The target is a NIPSNAP protein from Mycobacteriales, or possibly a single domain of it. The site considered here combines the target's N-terminal region with helices, strands and loops farther along the chain, and offers aromatic, aliphatic and charged side chains.

Target sequence: MLGERAAVGPGRPGTVSRWAGTARRDRRGRAYRRWMDDVKVYVIDTVVTKPGRGKDFVDAYLRDYAPGARERGMVLERVVVSPPMWLTGESNTVTATWALDGAAGWWAMTWRGRGDEAVRRWWADAAKFVVERTRSTAAAVADIERLADV

The binder is a 92-residue miniprotein with four strands followed by three helices.

Starting design: MEEVLGENKVKLDDGREVDLLLVKKDGKEILYVKSGKVVIEIDIEEMKEKLGFKELPSEEILNIDEFEDDDDFLFFKSIVLNFIKKELDAAE

Computed backbone of the complex, before any changes:
């Protein structure tokens, strides 16, 4: 749980008055909206399935996870399976790439997902198909500096 | 009327430690950021709007260092701390 700072009420310490007498500036970024309009942020799920469970995972993912993800603003760009066949006695690796509209789109999706019990239940239930999974946040190399220039 | 809502100290990726002070002033939440002798103020709702972080409680920004360093939050933390860093650099 995120904790509160300072056990002391207003006026001690950290009062605004102790900050008086130093330089103050009201700064506003002037170009944020232009950069954010054109930049995609990707969320990439990489899932190693239990032996023989590759198709079961993908079917469940598209049926039970993807609709909620779309409602949170995620756009499914690609789902690939490695090797490119459903293995019966071995694990498949499934990689799903989703796109979000900039940092704002990504945050809106992330914050809503953390408050969504169905998302937590999906991944808990999906564990029956999964050896390991990771999720990464990514952007095109060409866009990295634009994302940092927020 | 100014009401102190909380304070914190965080480290930027360039090694600078900054002091944060969240206050409520005239119905607005203001984040004061101090680095050395430089003090800036950020209208925290305007910051949220610019970053697209609607629905985020201001105290989560104040306590940004308490977010886990996992895939979900590394990007979020960098966005917030880089905004602060750029505001400080513009003031210096």
């Amino acid at each position: 749980m995120l904790g509160e700072r300072a056990a002391v009420g207003p006026g001690r310490p950290g009062t605004v008055s102790r900050w008086a007498g130093t330089a103050r500036r009201d700064r506003r970024g002037r170009a944020y909206r232009r950069w954010m309009d054109d930049v995609k942020v990707y969320v990439i799920d990489t899932v190693v399935t239990k032996p023989g469970r590759g198709k079961d995972f993908v079917d469940a993912y598209l049926r039970d996870y993807a609709p909620g993800a779309r409602e949170r603003g995620m756009v499914l760009e690609r789902v690939v399976v490695s090797p490119p066949m459903w293995l019966t006695g071995e694990s498949n690796t499934v990689t799903a790439t989703w796109a979000l509209d900039g940092a704002a789109g990504w945050w809106a999706m992330t914050w809503r997902g953390r408050g969504d019990e169905a998302v937590r239940r999906w991944w808990a239930d999906a564990a029956k198909f999964v050896v390991e999974r990771t999720r990464s946040t990514a952007a095109a190399v060409a866009d990295i500096e634009r994302l940092a220039d927020v | 009327m100014e009401e102190v809502l909380g304070e914190n100290k965080v480290k930027l990726d360039d090694g600078r430690e900054v002091d944060l002070l969240l206050v409520k002033k005239d119905g607005k939440e203001i984040l004061y950021v101090k680095s050395g002798k430089v003090v800036i103020e950020i209208d925290i709702e305007e910051m949220k709007e610019k970053l697209g972080f609607k629905e985020l409680p201001s105290e989560e920004i104040l306590n940004i260092d308490e977010f886990e360093d996992d895939d979900d939050f590394l990007f979020f933390k960098s966005i917030v701390l880089n905004f602060i860093k750029k505001e400080l650099d513009a003031a210096e």

All structures here are models, and every effect on binding is a computed estimate that no experiment has tested.

The starting design has no reliable placement on the target, so its residues have no assignable partners. The first variant changes Y to Q at position 32, in the binder's third strand. When this edit is introduced, the complex is predicted to be about as stable as before. Trading the ring for an amide leaves the placement uncertain, and the edit is not kept.

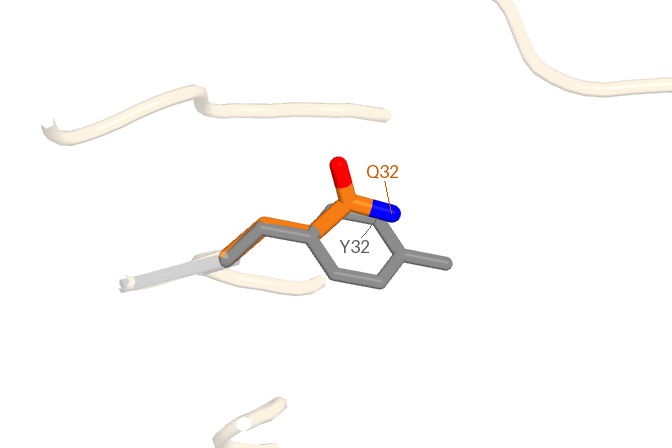
Y to Q at position 32, with the old binder laid onto the new pose and no target residue near enough to draw; close-ups show old side chains in gray, new ones in orange and target residues in blue. Dashes in these pictures mark polar contacts in a single prediction; the description keeps to bonds found in a majority of the models.

The next variant combines E to R at position 2 in a loop, L to E at 51 in the first helix, E to K at 66 in the second, and F to Y at 67 just beyond it. So edited, the binder is expected to bind less readily than the start. Three edits alter charge, but without a dependable pose none can be blamed, and all four are dropped.

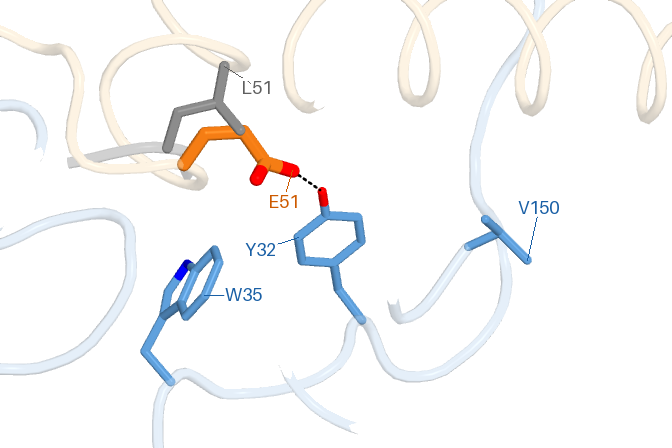
L to E at position 51, with target Y32, W35 and V150.

Another changes K to L at position 9 in the first strand, along with three phenylalanines of the third helix: F to Q at 73, F to Y at 75 and F to H at 76. This variant shows reduced predicted binding and is discarded. Making the helix more polar could remove useful nonpolar surface, though the placement remains too uncertain to tell.

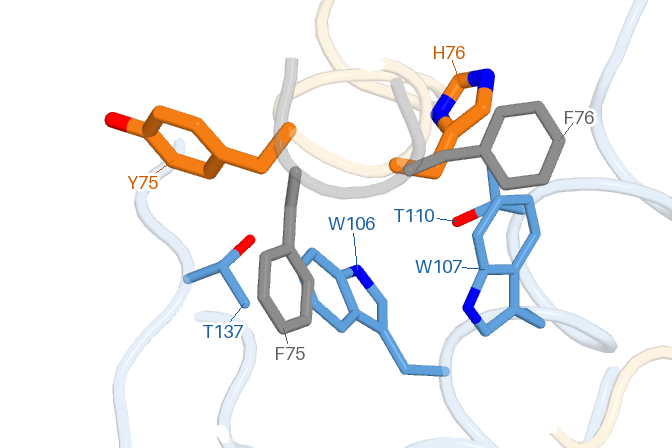
F to Y at position 75 and F to H at 76, with target W106, W107, T110 and T137 and the old binder laid onto the new pose.

In the second strand, L to I at position 21 moves a side-chain branch closer to the backbone. As a result, predicted affinity is neither appreciably gained nor lost. No definite binding mode emerges, and leucine stays.

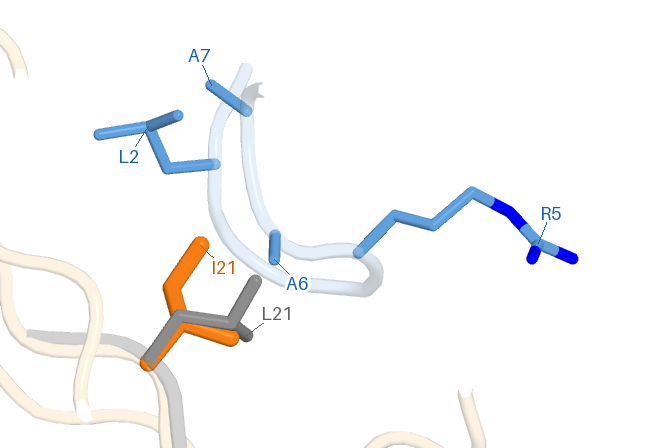
L to I at position 21, with target L2, R5, A6 and A7 and the old binder laid onto the new pose.

In the third strand, K to V at position 34 replaces a long, charged side chain with a short, nonpolar one. With this edit, the modeled complex is essentially no different in strength. Valine generally suits strands, but the binder still finds no settled position, and the start remains the best design so far.

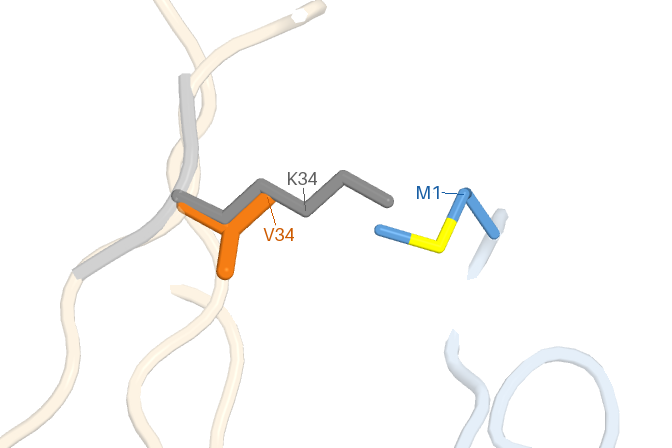
K to V at position 34, with target M1 and the old binder laid onto the new pose.

The following variant joins Y to F at position 32 with three edits in the third helix: F to M at 75, F to K at 76 and E to G at 87. The binder is now predicted to bind less readily, and the set is dropped. Lost aromatic rings or a helix loosened by glycine might contribute, but there are no trustworthy contacts to explain the result.

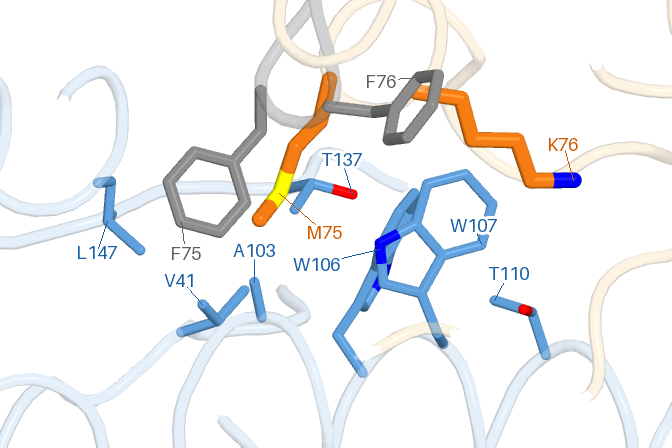
F to M at position 75 and F to K at 76, with target residues including V41, A103, W106 and W107.

Near the end of the first helix, K to H at position 50 replaces a lysine that has no assignable partner. This variant shows greatly improved predicted binding and becomes the best design so far. The binder now takes a defined position, with H50 against target Y32 and V150. A compact, largely neutral ring probably fits these aromatic and aliphatic neighbors better than a flexible cation, particularly in an arginine-rich stretch of the target.

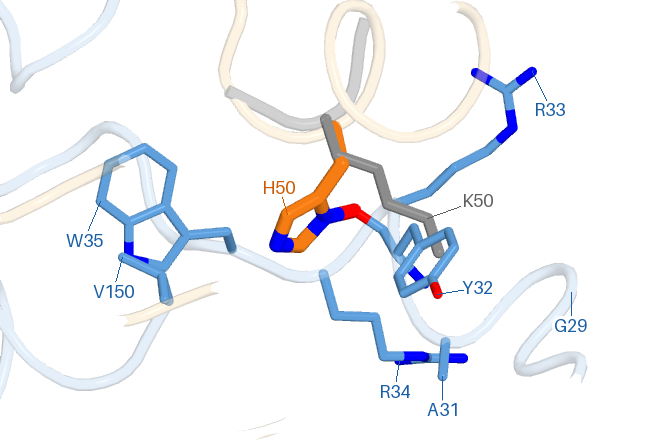
K to H at position 50, with target residues including Y32, R33, W35 and V150.

With H50 in place, the next edit is L to N at position 56, a loop residue that rests against target W107. As a result, predicted affinity is lost, and leucine is retained. The asparagine finds no lasting partner and the binder shifts, bringing its E60 against W107 while its P57 leaves target W111. A small amide is probably a poor substitute for leucine beside a broad indole ring.

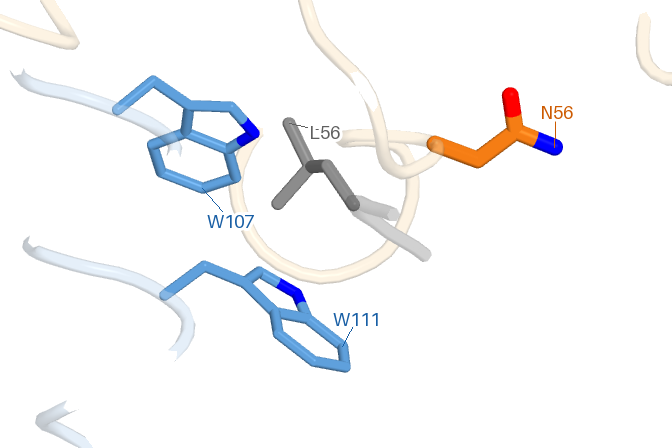
L to N at position 56, with target W107 and W111.

The next variant combines L to V at position 21, H to K at 50, F to K at 83 and A to E at 90. Beforehand, binder L21 touches target V16 and W19, H50 touches Y32 and V150, and F83 touches V150, while A90 has no regular partner. When these edits are introduced, the modeled complex is far weaker, and they are rejected. In a shifted pose, V21 keeps only W19 and K50 only Y32. Binder K83 stays against V150 and hydrogen-bonds to its backbone, and E90 remains unengaged. Thinner nonpolar packing is a plausible cause, consistent with the earlier preference for histidine, but the edits cannot be separated.

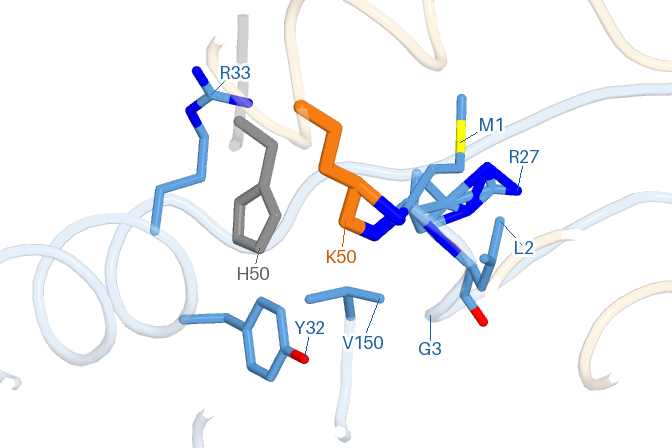
H to K at position 50, with target residues including R27, Y32, R33 and V150.

L to P at position 51 alters a first-helix residue that lies against target W35 and V150. The binder is then expected to bind far less readily, so the edit is dropped. Its placement becomes uncertain again. Proline lacks both leucine's reach and a backbone NH, so it may remove packing while also distorting the helix that carries H50.

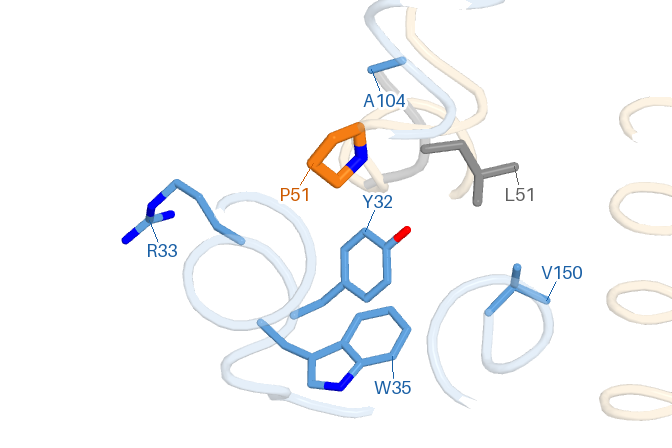
L to P at position 51, with target residues including Y32, W35 and V150.

In the third helix, F to I at position 75 replaces a ring nestled among target V41, A103, W106 and T137. This variant shows sharply reduced predicted binding and is not kept. The defined pose disappears. Isoleucine is also hydrophobic, so the pocket appears to need phenylalanine's size and flat shape; branching near the backbone may also suit the helix less well.

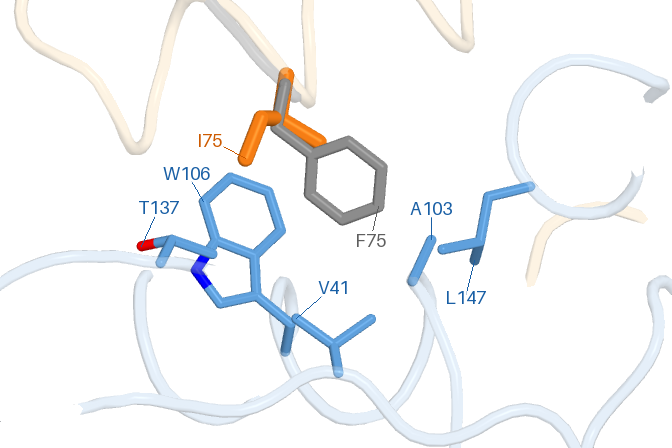
F to I at position 75, with target V41, A103, W106, T137 and L147.

In the second helix, E to F at position 60 changes a residue with no persistent target contact. As a result, predicted affinity rises greatly, making this the best design so far. The new ring meets target W107, W111 and R114. Elsewhere, binder E66 gains a salt bridge to target R5, and binder V39 and N82 hydrogen-bond to the backbones of target A23 and A148, respectively, V39 through its own backbone. Phenylalanine likely covers tryptophan surface that glutamate left unused, helping the wider interface settle.

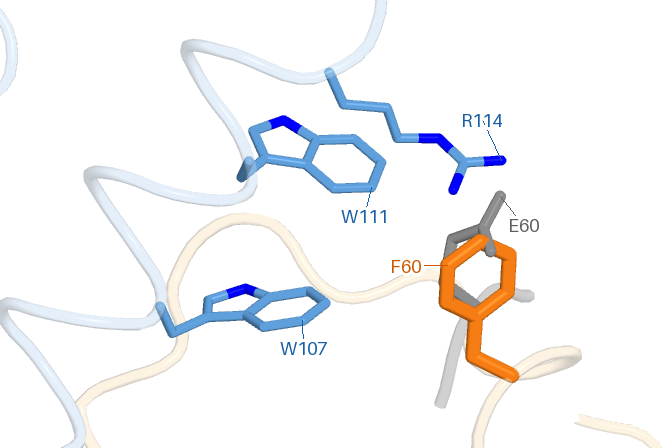
E to F at position 60, with target W107, W111 and R114.

On this background come K to R at position 34, V to K at 38 in the fourth strand, and F to K at 73 and L to I at 81 in the third helix. Of the old residues, only K34 consistently touches the target, at W19. When these edits are introduced, the complex is predicted to be tighter, and all four enter the best design so far. Binder R34 still lies against W19, and the other three remain unengaged. Arginine's flat guanidinium group may suit the indole, and the lysines may be better on exposed surface, but the contacts do not explain the gain or single out an edit.

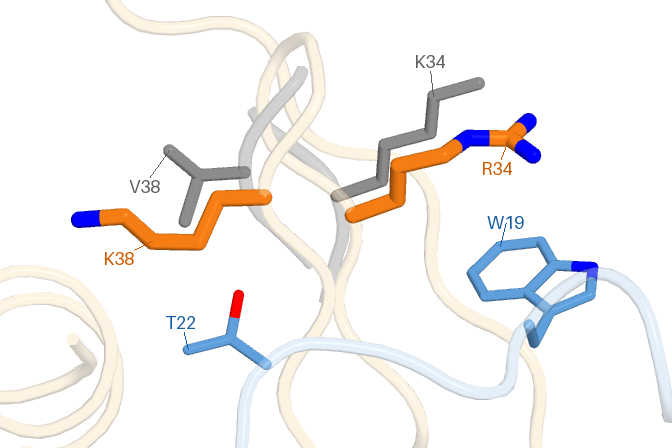
K to R at position 34 and V to K at 38, with target W19 and T22.

The next variant combines F to L at position 60, F to Y at 75, K to E at 86 and E to M at 87. Binder F60 now touches target L2, W107 and W111, and F75 touches V41, A103 and W106. Binder K86, though near the like-charged target R30, forms a salt bridge with D149 and a hydrogen bond to the V150 backbone, while E87 pairs with target R27.

So edited, the binder is predicted to bind far less readily, and the set is discarded. L60 keeps only L2, and Y75 exchanges A103 for T137. Both salt bridges vanish, leaving E86 against V150 and M87 against target D26. The pose shifts, separating binder V39 from target W19 and binder D71 from target T137. Lost aromatic coverage and lost charge pairing probably both contribute, in unknown proportions.

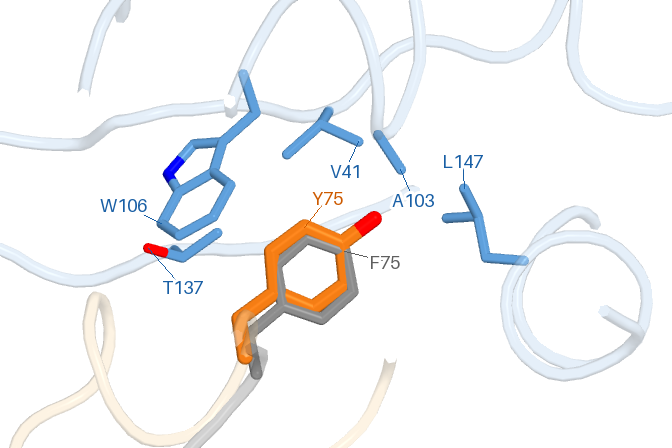
F to Y at position 75, with target V41, A103, W106, T137 and L147.

Another variant brings E to S at position 46 in the first helix, I to L at 79 and A to P at 90 in the third, and E to A at 92 in the tail. Binder E46 forms a salt bridge with target R24, I79 grazes A103 and V150, A90 rests on R25, and E92 brushes T22. This variant shows reduced predicted binding and is not kept.

S46 and A92 have no lasting partners, L79 adds a light touch on target L147, and P90 stays on R25. As the pose shifts, binder K54, E55 and D72 gain hydrogen bonds to target W107, W111 and W106, respectively, while E55 loses its backbone bond to W107 and F53 leaves A104. The missing salt bridge or a proline-distorted helix end could outweigh these gains, though neither is tested alone.

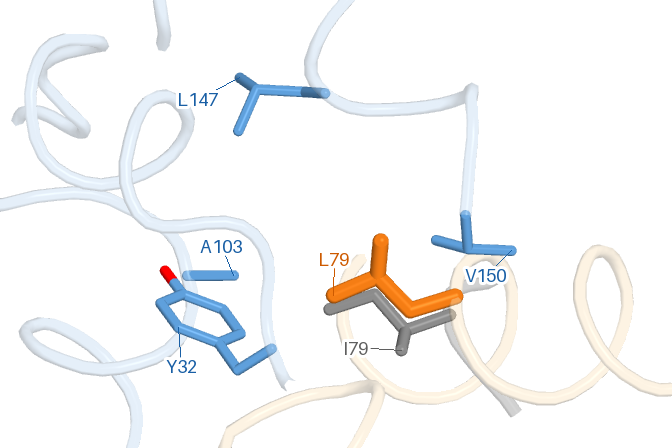
I to L at position 79, with target Y32, A103, L147 and V150.

The best design overall therefore carries H50, F60, R34, K38, K73 and I81. It is predicted to bind far better than the start, with a confidently modeled interface.

Final design: MEEVLGENKVKLDDGREVDLLLVKKDGKEILYVRSGKKVIEIDIEEMKEHLGFKELPSEFILNIDEFEDDDDKLFFKSIVINFIKKELDAAE

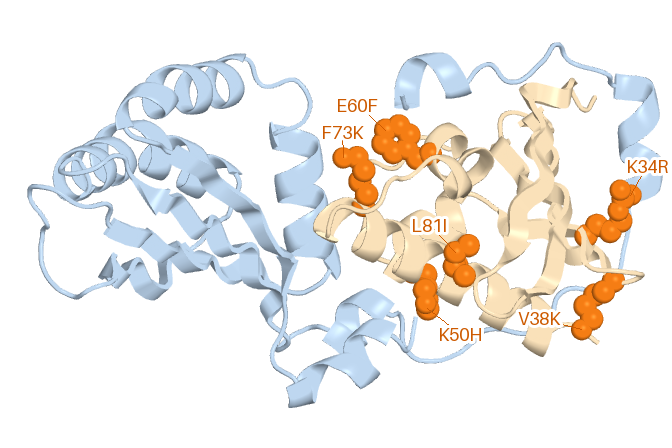
The whole final complex, with the target in pale blue, the binder in pale orange and side chains that differ from the start as orange spheres.

For this target, the predictions favor a binder that covers tryptophans with rings and other nonpolar side chains. The clearest preferences are phenylalanine at binder position 60 against target W107 and W111, phenylalanine at 75 among V41, A103 and W106, and histidine at 50 beside Y32 and V150, with leucine next to it at 51. Binder F53, P57 and F76 extend the tryptophan packing, while L21, Y32, R34 and V39 gather around target W19. On weaker evidence from combined edits, the predictions favor keeping acids at binder positions 46 and 87 for target R24 and R27, and lysine at 86 for target D149. They disfavor lysine at 50, proline at 51, asparagine in place of leucine at 56, glutamate at 60 and isoleucine at 75.